# A nanobody against a TnsA endonuclease domain

The target is a TnsA endonuclease N-terminal domain-containing protein from Endozoicomonadaceae.

Target sequence: MKRRKIGKSRSKRIYGFNSTKSEQHFRVESSLEFDACYHLEFHANISLFQAQPLGYEYKSFGKTAKYTPDFKAIDSHSGQESRLEVKSDKEAESRKFQEIFEHKKAAAEELNTPLDLLTESEIRKEPLLGNLKILYKYRTKSPMDHRHFDIIDLIGAQGPIQIKVLPQMIGLEKKHCYPLIYDLLARGVLIPTSPLEETALNSLSFVRVQS

Starting nanobody, numbered sequentially rather than by an antibody scheme: EVQLVESGGGLVQPGGSLRLSCAASGRKSLITALAWFRQAPGQEREFVAGIEVKGGRTLYADSVRGRFTNSRDNSKNTLYLQMNSLRAEDTAVYYCAAKLYARYFSKAELRYSDYWGQGTLVTVSS

Co-folded model of the target and the binder:
Amino acid sequence: MKRRKIGKSRSKRIYGFNSTKSEQHFRVESSLEFDACYHLEFHANISLFQAQPLGYEYKSFGKTAKYTPDFKAIDSHSGQESRLEVKSDKEAESRKFQEIFEHKKAAAEELNTPLDLLTESEIRKEPLLGNLKILYKYRTKSPMDHRHFDIIDLIGAQGPIQIKVLPQMIGLEKKHCYPLIYDLLARGVLIPTSPLEETALNSLSFVRVQS
Amino acid sequence: EVQLVESGGGLVQPGGSLRLSCAASGRKSLITALAWFRQAPGQEREFVAGIEVKGGRTLYADSVRGRFTNSRDNSKNTLYLQMNSLRAEDTAVYYCAAKLYARYFSKAELRYSDYWGQGTLVTVSS
């Protein structure tokens, strides 16, 4: 039962994110944290990430304080654990935040779990963020099947091909072919010829096999 | 914040060598690739060399392949560009760049690097 939700209190939105790489469903407390999940989901150097990990204590101006980072992440190569704080550009630039954040970083370093900052401008880059959301929609974990390999073989033999012509060349309906192509892009087996940062991903896009 | 500081630029004769360094400080856990770009006066910035943080895979512009070597020292958090057999057309300001979210490793994506240094001037002149 809520006692009060009066004027100075900010209403919190809860966002659910299904992480395929982490095999978990997360709840996060802001739309910016939600958008960050897409970057973490597709980050080549992250094998696993988790929202709201265990917190830790840090010293600030002679006092001990408690802090819970927004995420933890596991490096796919080394297994090194790190922690992430998500912040708006305005808040990240304030001197007060920066001073406190340095203390939080120092304590994280002592725990051998470095703390990094992820800012609004780093998260909300379009068309990149929108493209990652598209790739997430089609991403699967199931083993590739013969249709995936037929598409890979065709593109490998011919070089870059526009997505919209692939259904006819493969002999599949669009509704069956496009999800396979986008899944291959999400897996990194195919690569768009135009960077995801430059061009919105759609059926006019060209794809090639990543060498 | 990630800060990149280039050094090692200078004047060198054609055929000579220089080694550029890029010291990185700040947040490093999300960087997936590091690169060198260069810009001659009145020209657009052009890709020179890139290195993938994981696995060390490298890319080179055709104009520098075989002459330039891109490398990293993880213990010093430093990116290097060894430039050999320098030519007059290599004269430019050289920039270090770092990419946070490279989904794919390509020179086209490295143009959209998230952090850039201030540059170091290389002049190749007799």

All structures and binding effects here are computed predictions, not measurements.

## First contacts in the three CDRs

Trial 1 is Y112R. The binder's Tyr112, in CDR3, rests against target Pro195, Glu197 and Glu198. The variant is thought to leave this binder far less able to bind the target. No reliable bound arrangement emerges. Arginine complements the glutamates in charge, but the site probably needs a ring against the proline.

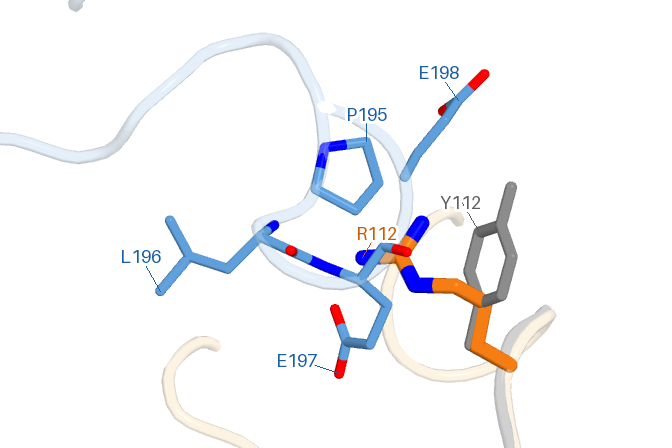
Y112R laid onto the earlier pose near target Pro195, Glu197 and Glu198, with the old side chain gray, the new one orange and target residues blue. Each close-up shows one of several predicted models, with close polar atoms joined by dashes; only those that persist from model to model count as bonds in the text.

Trial 2 is T32F in CDR1, where Thr32 touches target His43. There is reason to expect that T32F makes binding much weaker. The complex cannot be modelled with confidence, perhaps because the loop, in this sequence context, cannot make room for the ring.

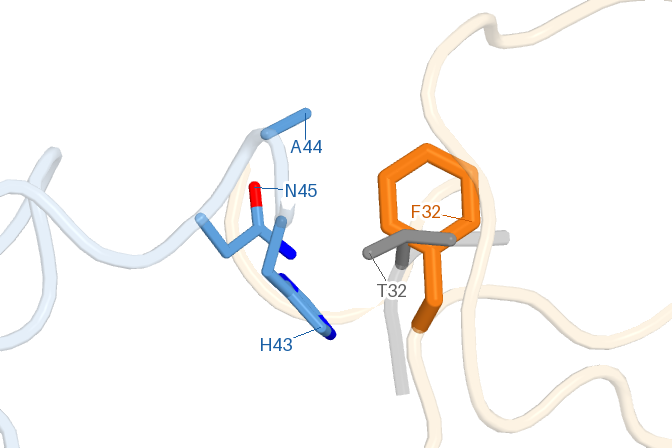
T32F beside target His43, Ala44 and Asn45.

Trial 3 is K54S in CDR2, where Lys54 lies against target His77. This variant's predicted binding is far stronger than that of the running best, and the swap is carried forward. Ser54 hydrogen-bonds to His77 and also touches target Asn45, while binder Leu30 gains contact with target Leu40. A short hydroxyl side chain seems to fit these polar loops better than a long, charged one.

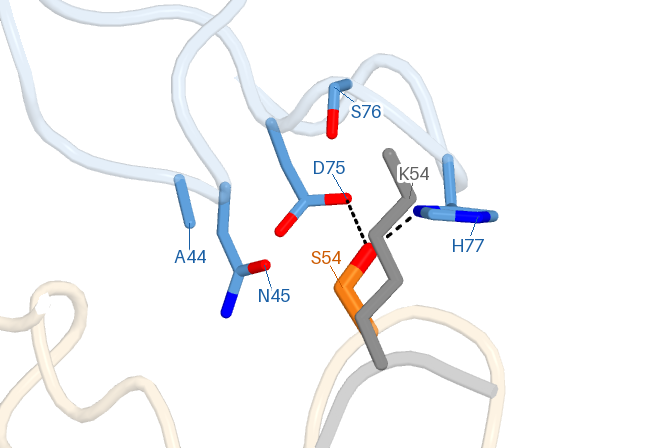
K54S among target Asn45, Asp75, Ser76 and His77.

## CDR1 and its neighbors

Trial 4 is K28R. In the running best, Lys28 forms a salt bridge with target Glu122 and a hydrogen bond to the backbone of target Leu117. Predicted binding with K28R holds roughly steady, and the swap is not kept. Arg28 instead pairs with target Glu109, touches Pro114 and bonds through its backbone to Asp116, apparently an even trade.

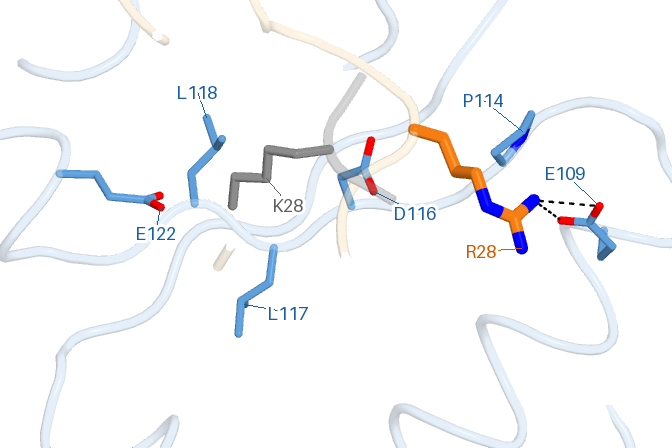
K28R near target Glu109, Pro114, Asp116, Leu117 and Glu122.

Trial 5 is S54P+Y115W. Ser54 hydrogen-bonds to target His77, and Tyr115, in CDR3, to target Glu122. Predicted affinity falls below that of the running best. Pro54 keeps its surface contacts but loses the hydrogen bond, and Trp115 only grazes Glu122. Each swap removes a hydroxyl, so either could be responsible.

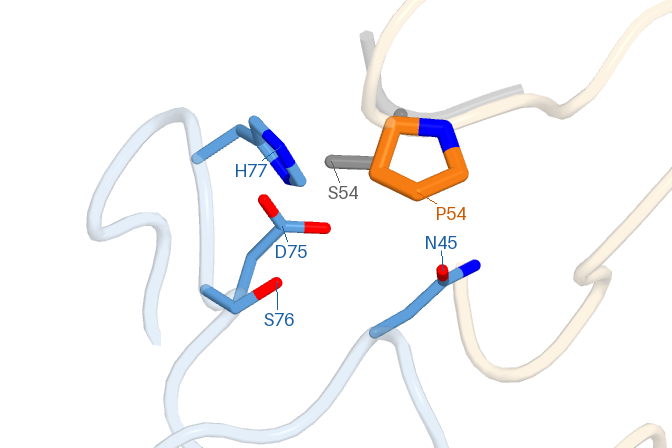
S54P beside target Asn45, Asp75, Ser76 and His77.

Trial 6 is K28R+L30I. Lys28 bonds to target Leu117 and Glu122, while Leu30 nestles among target Leu40, His43, Ile46, Leu84 and Leu118. The variant is thought to leave the binder better able to bind, and both swaps are carried forward. Arg28 repeats its contacts from trial 4. Ile30 stays against His43, Leu84 and Leu118 and adds a backbone hydrogen bond to target Asp116. Since K28R alone changes little, the branched isoleucine probably makes the difference, though it may need the arginine beside it.

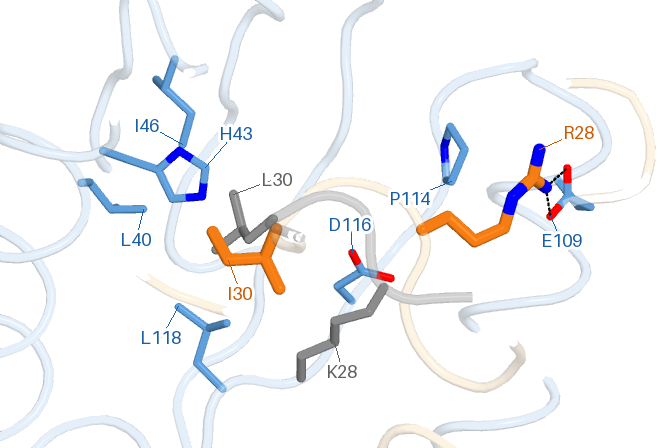
K28R+L30I near target His43, Glu109, Pro114, Asp116 and Leu118.

Trial 7 is I30Y+T32Q. Ile30 fills that largely hydrophobic patch, and Thr32 now hydrogen-bonds to target His43 and, through its backbone, to target Asn45. There is reason to expect that the pair makes binding far weaker. The model finds no dependable placement for the binder. Enlarging both side chains may crowd the area around His43, but their effects cannot be separated.

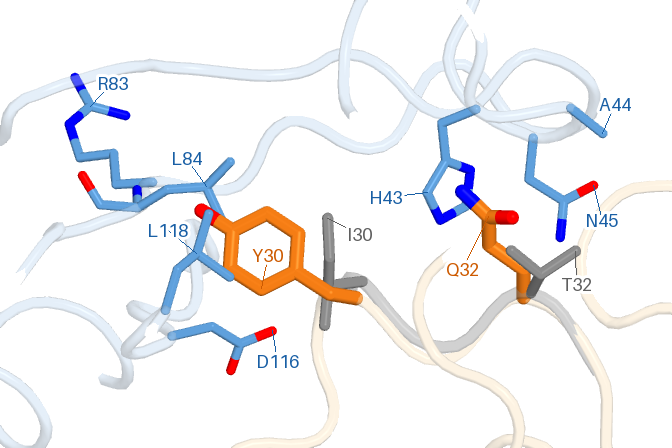
I30Y+T32Q laid onto the earlier pose near target His43, Asn45, Leu84 and Leu118.

Trial 8 is T32A, changing only the threonine that touches target His43 and Asn45. This variant's computed binding is weaker than that of the running best. Ala32 hardly reaches either residue, suggesting that the position needs enough side chain to meet the histidine.

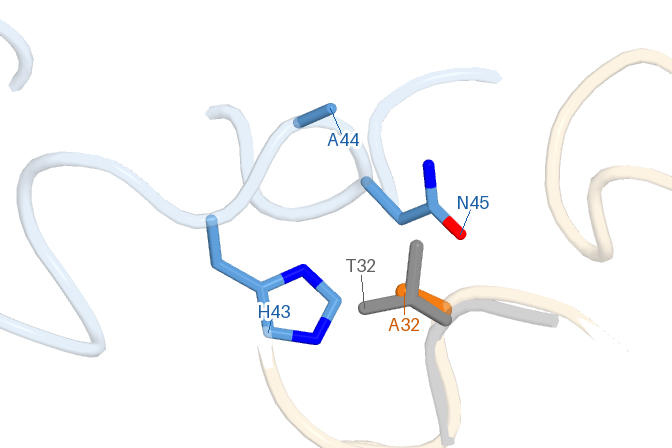
T32A beside target His43, Ala44 and Asn45.

## CDR2 and the polar target loops

Trial 9 is E52Q+S54Y. Glu52 brushes target Ala44 and Asn45, while Ser54 now hydrogen-bonds to target Asp75 and the His77 backbone. Predicted binding with this pair worsens. Gln52 gains a hydrogen bond to Asn45, and Tyr54 lies across Asn45, Asp75 and His77 without the serine's bonds. Their loss is a plausible cause, though neither swap is tested alone.

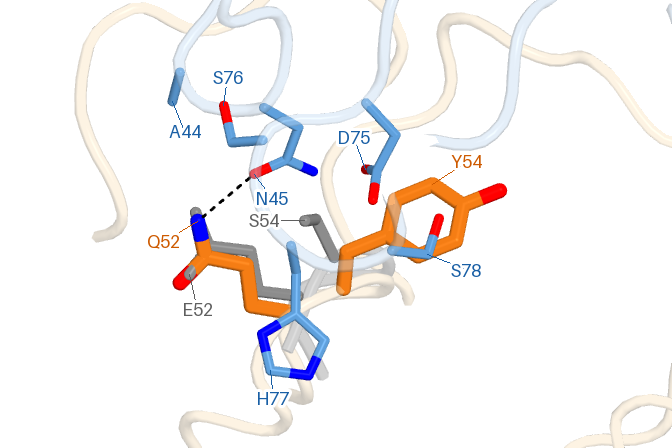
E52Q+S54Y near target Asn45, Asp75 and His77.

Trial 10 is I31M+R57Y. Ile31 in CDR1 makes only glancing contact with target His43 and Asn45, as does Arg57 in CDR2 with target Gln210. Predicted affinity is diminished relative to the running best. Met31 gains a backbone hydrogen bond to Asn45, and Tyr57 has no stable partner on the target. These contacts do not explain the decline.

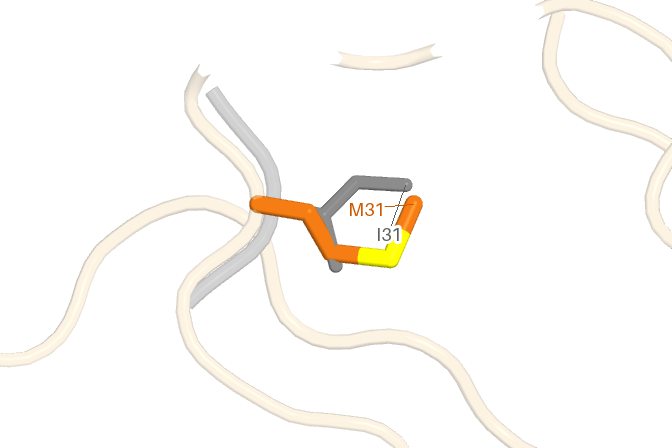
I31M, with no target residue close enough to be drawn.

## Where CDR1 and CDR3 meet the target

Trial 11 is R28H+Y112H. Arg28 contacts target Glu109, Pro114 and Asp116, and Tyr112 covers target Pro195, Glu197 and Glu198. The variant is thought to leave the binder less able to bind. His28 retains only the backbone bond to Asp116, whereas His112 keeps the tyrosine's contacts and hydrogen-bonds to Glu198. The lost salt bridge at position 28 may be the cost, although the smaller ring at 112 could contribute.

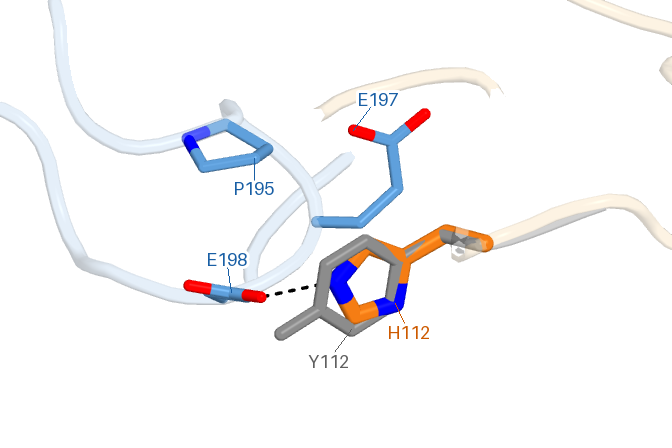
Y112H against target Pro195, Glu197 and Glu198.

Trial 12 is I30L+T32F. Both Ile30 and Thr32 touch and hydrogen-bond to target His43. There is reason to expect that the pair makes binding neither stronger nor weaker, and the running best stands. Leu30 shifts toward target Ile46, Ala73 and Leu84, while Phe32 lies against His43 and Asn45. The same two residues fare badly in trial 2, before K54S and K28R are present, so tolerance of the ring appears to depend on the surrounding sequence.

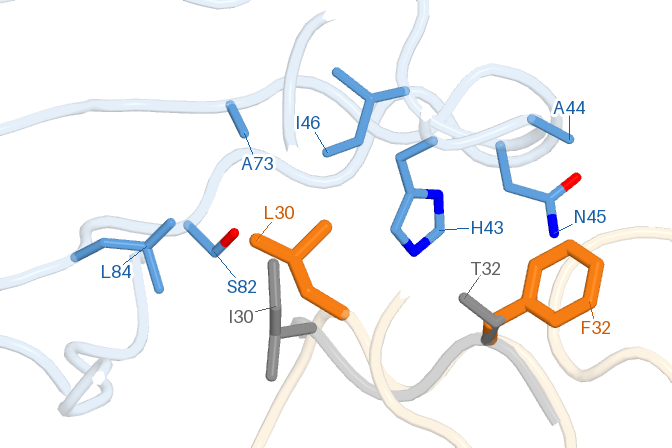
I30L+T32F among target His43, Asn45, Ile46, Ala73 and Leu84.

Trial 13 is Y115H. Tyr115 leans on target Glu122 and hydrogen-bonds to it. This variant's modelled binding is far weaker than that of the running best. His115 scarcely meets Glu122, much like the tryptophan in trial 5. A ring alone seems insufficient: tyrosine probably places its hydroxyl at just the distance the carboxylate needs.

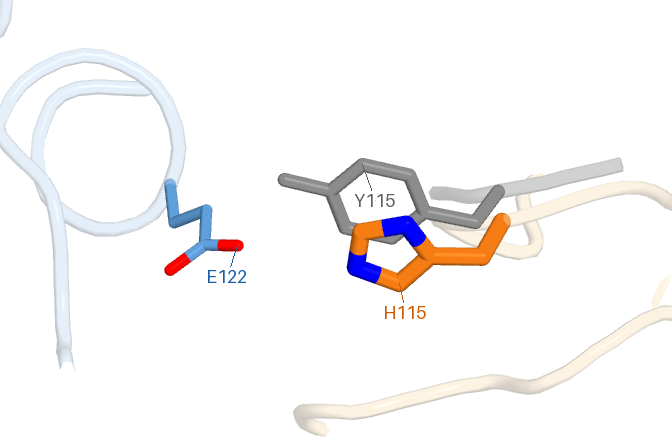
Y115H beside target Glu122.

Trial 14 is A102G in CDR3, where Ala102 makes a backbone-to-backbone hydrogen bond with target Ala44. Predicted binding with A102G improves, and the swap is carried forward. Gly102 keeps that bond and adds nothing new, so the contacts do not account for the gain. Glycine may let the loop adopt a less strained shape.

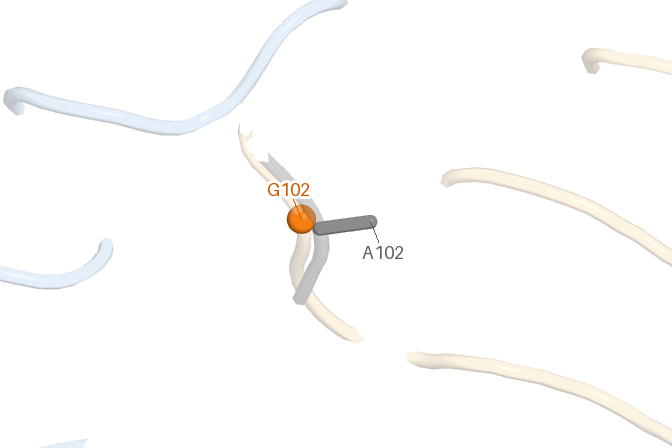
A102G, with no target residue close enough to be drawn.

Trial 15 is Y104Q+S106Y. Tyr104 sits against target Ile191, Pro192 and Leu196 and hydrogen-bonds to the Leu185 backbone, while Ser106 skims target Ile191 and Arg208. Predicted affinity drops below that of the running best. Gln104 still touches Ile191 and bonds to the target Gly188 backbone, but leaves Pro192 and Leu196. Tyr106 only brushes Arg208. Lost hydrophobic contact is a likely explanation, though the swaps are not separated.

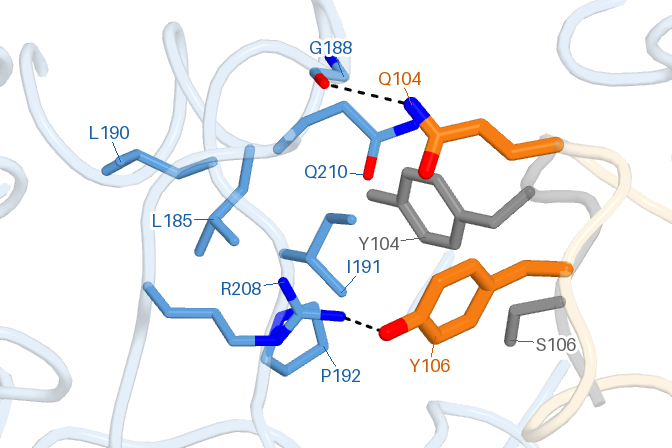
Y104Q+S106Y near target Leu185, Gly188, Ile191, Pro192 and Arg208.

Trial 16 is S29I in CDR1, where the Ser29 backbone hydrogen-bonds to target Asp116. The variant is thought to leave the binder about as able to bind, and the swap is not kept. Ile29 preserves that bond and adds contact with target Ser82, Leu84 and Pro114. However, binder Thr32 no longer rests on target His43, and binder Gly102 loses its bond to target Ala44, which may cancel the benefit.

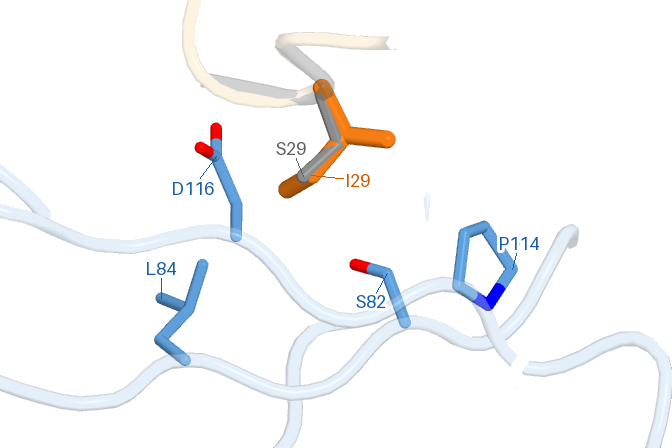
S29I among target Ser82, Leu84, Pro114 and Asp116.

## The interface as a whole

The best design overall comes from trial 14 and carries K28R+L30I+K54S+A102G. Its interface is modelled with confidence, and its predicted binding is far stronger than that of the starting design.

Final sequence: EVQLVESGGGLVQPGGSLRLSCAASGRRSIITALAWFRQAPGQEREFVAGIEVSGGRTLYADSVRGRFTNSRDNSKNTLYLQMNSLRAEDTAVYYCAAKLYGRYFSKAELRYSDYWGQGTLVTVSS

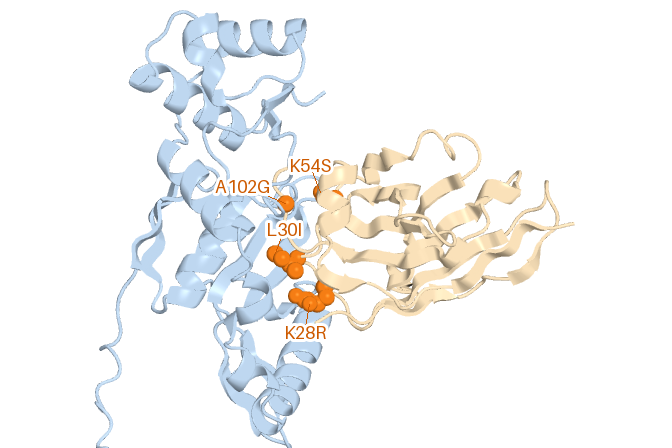
The whole final complex, with the target pale blue, the binder pale orange and the side chains that differ from the start as orange spheres.

In CDR1, the predictions favor a branched aliphatic residue at binder position 30, against target His43 and Leu118. They favor keeping a positive charge at 28, where arginine pairs with target Asp116 and Glu122 in the final model. Threonine is a dependable choice at 32, since alanine seems too small and phenylalanine is tolerated only in some settings. In CDR2, they favor a small hydrogen-bonding serine at 54, facing target Asp75, Ser76 and His77.

In CDR3, they favor glycine at 102 and tyrosines at 104, 112 and 115, which meet target Ile191 and Pro192, Pro195, and Glu122 respectively. Binder Lys99 and Asp114 form salt bridges with target Glu197 and Lys125, though neither is tested by a swap.

The predictions argue against giving up those tyrosines, even for a complementary charge or another ring, against losing the serine at 54, and against enlarging positions 30 and 32 together. An added contact is no guarantee of better predicted binding, especially when it displaces an existing one.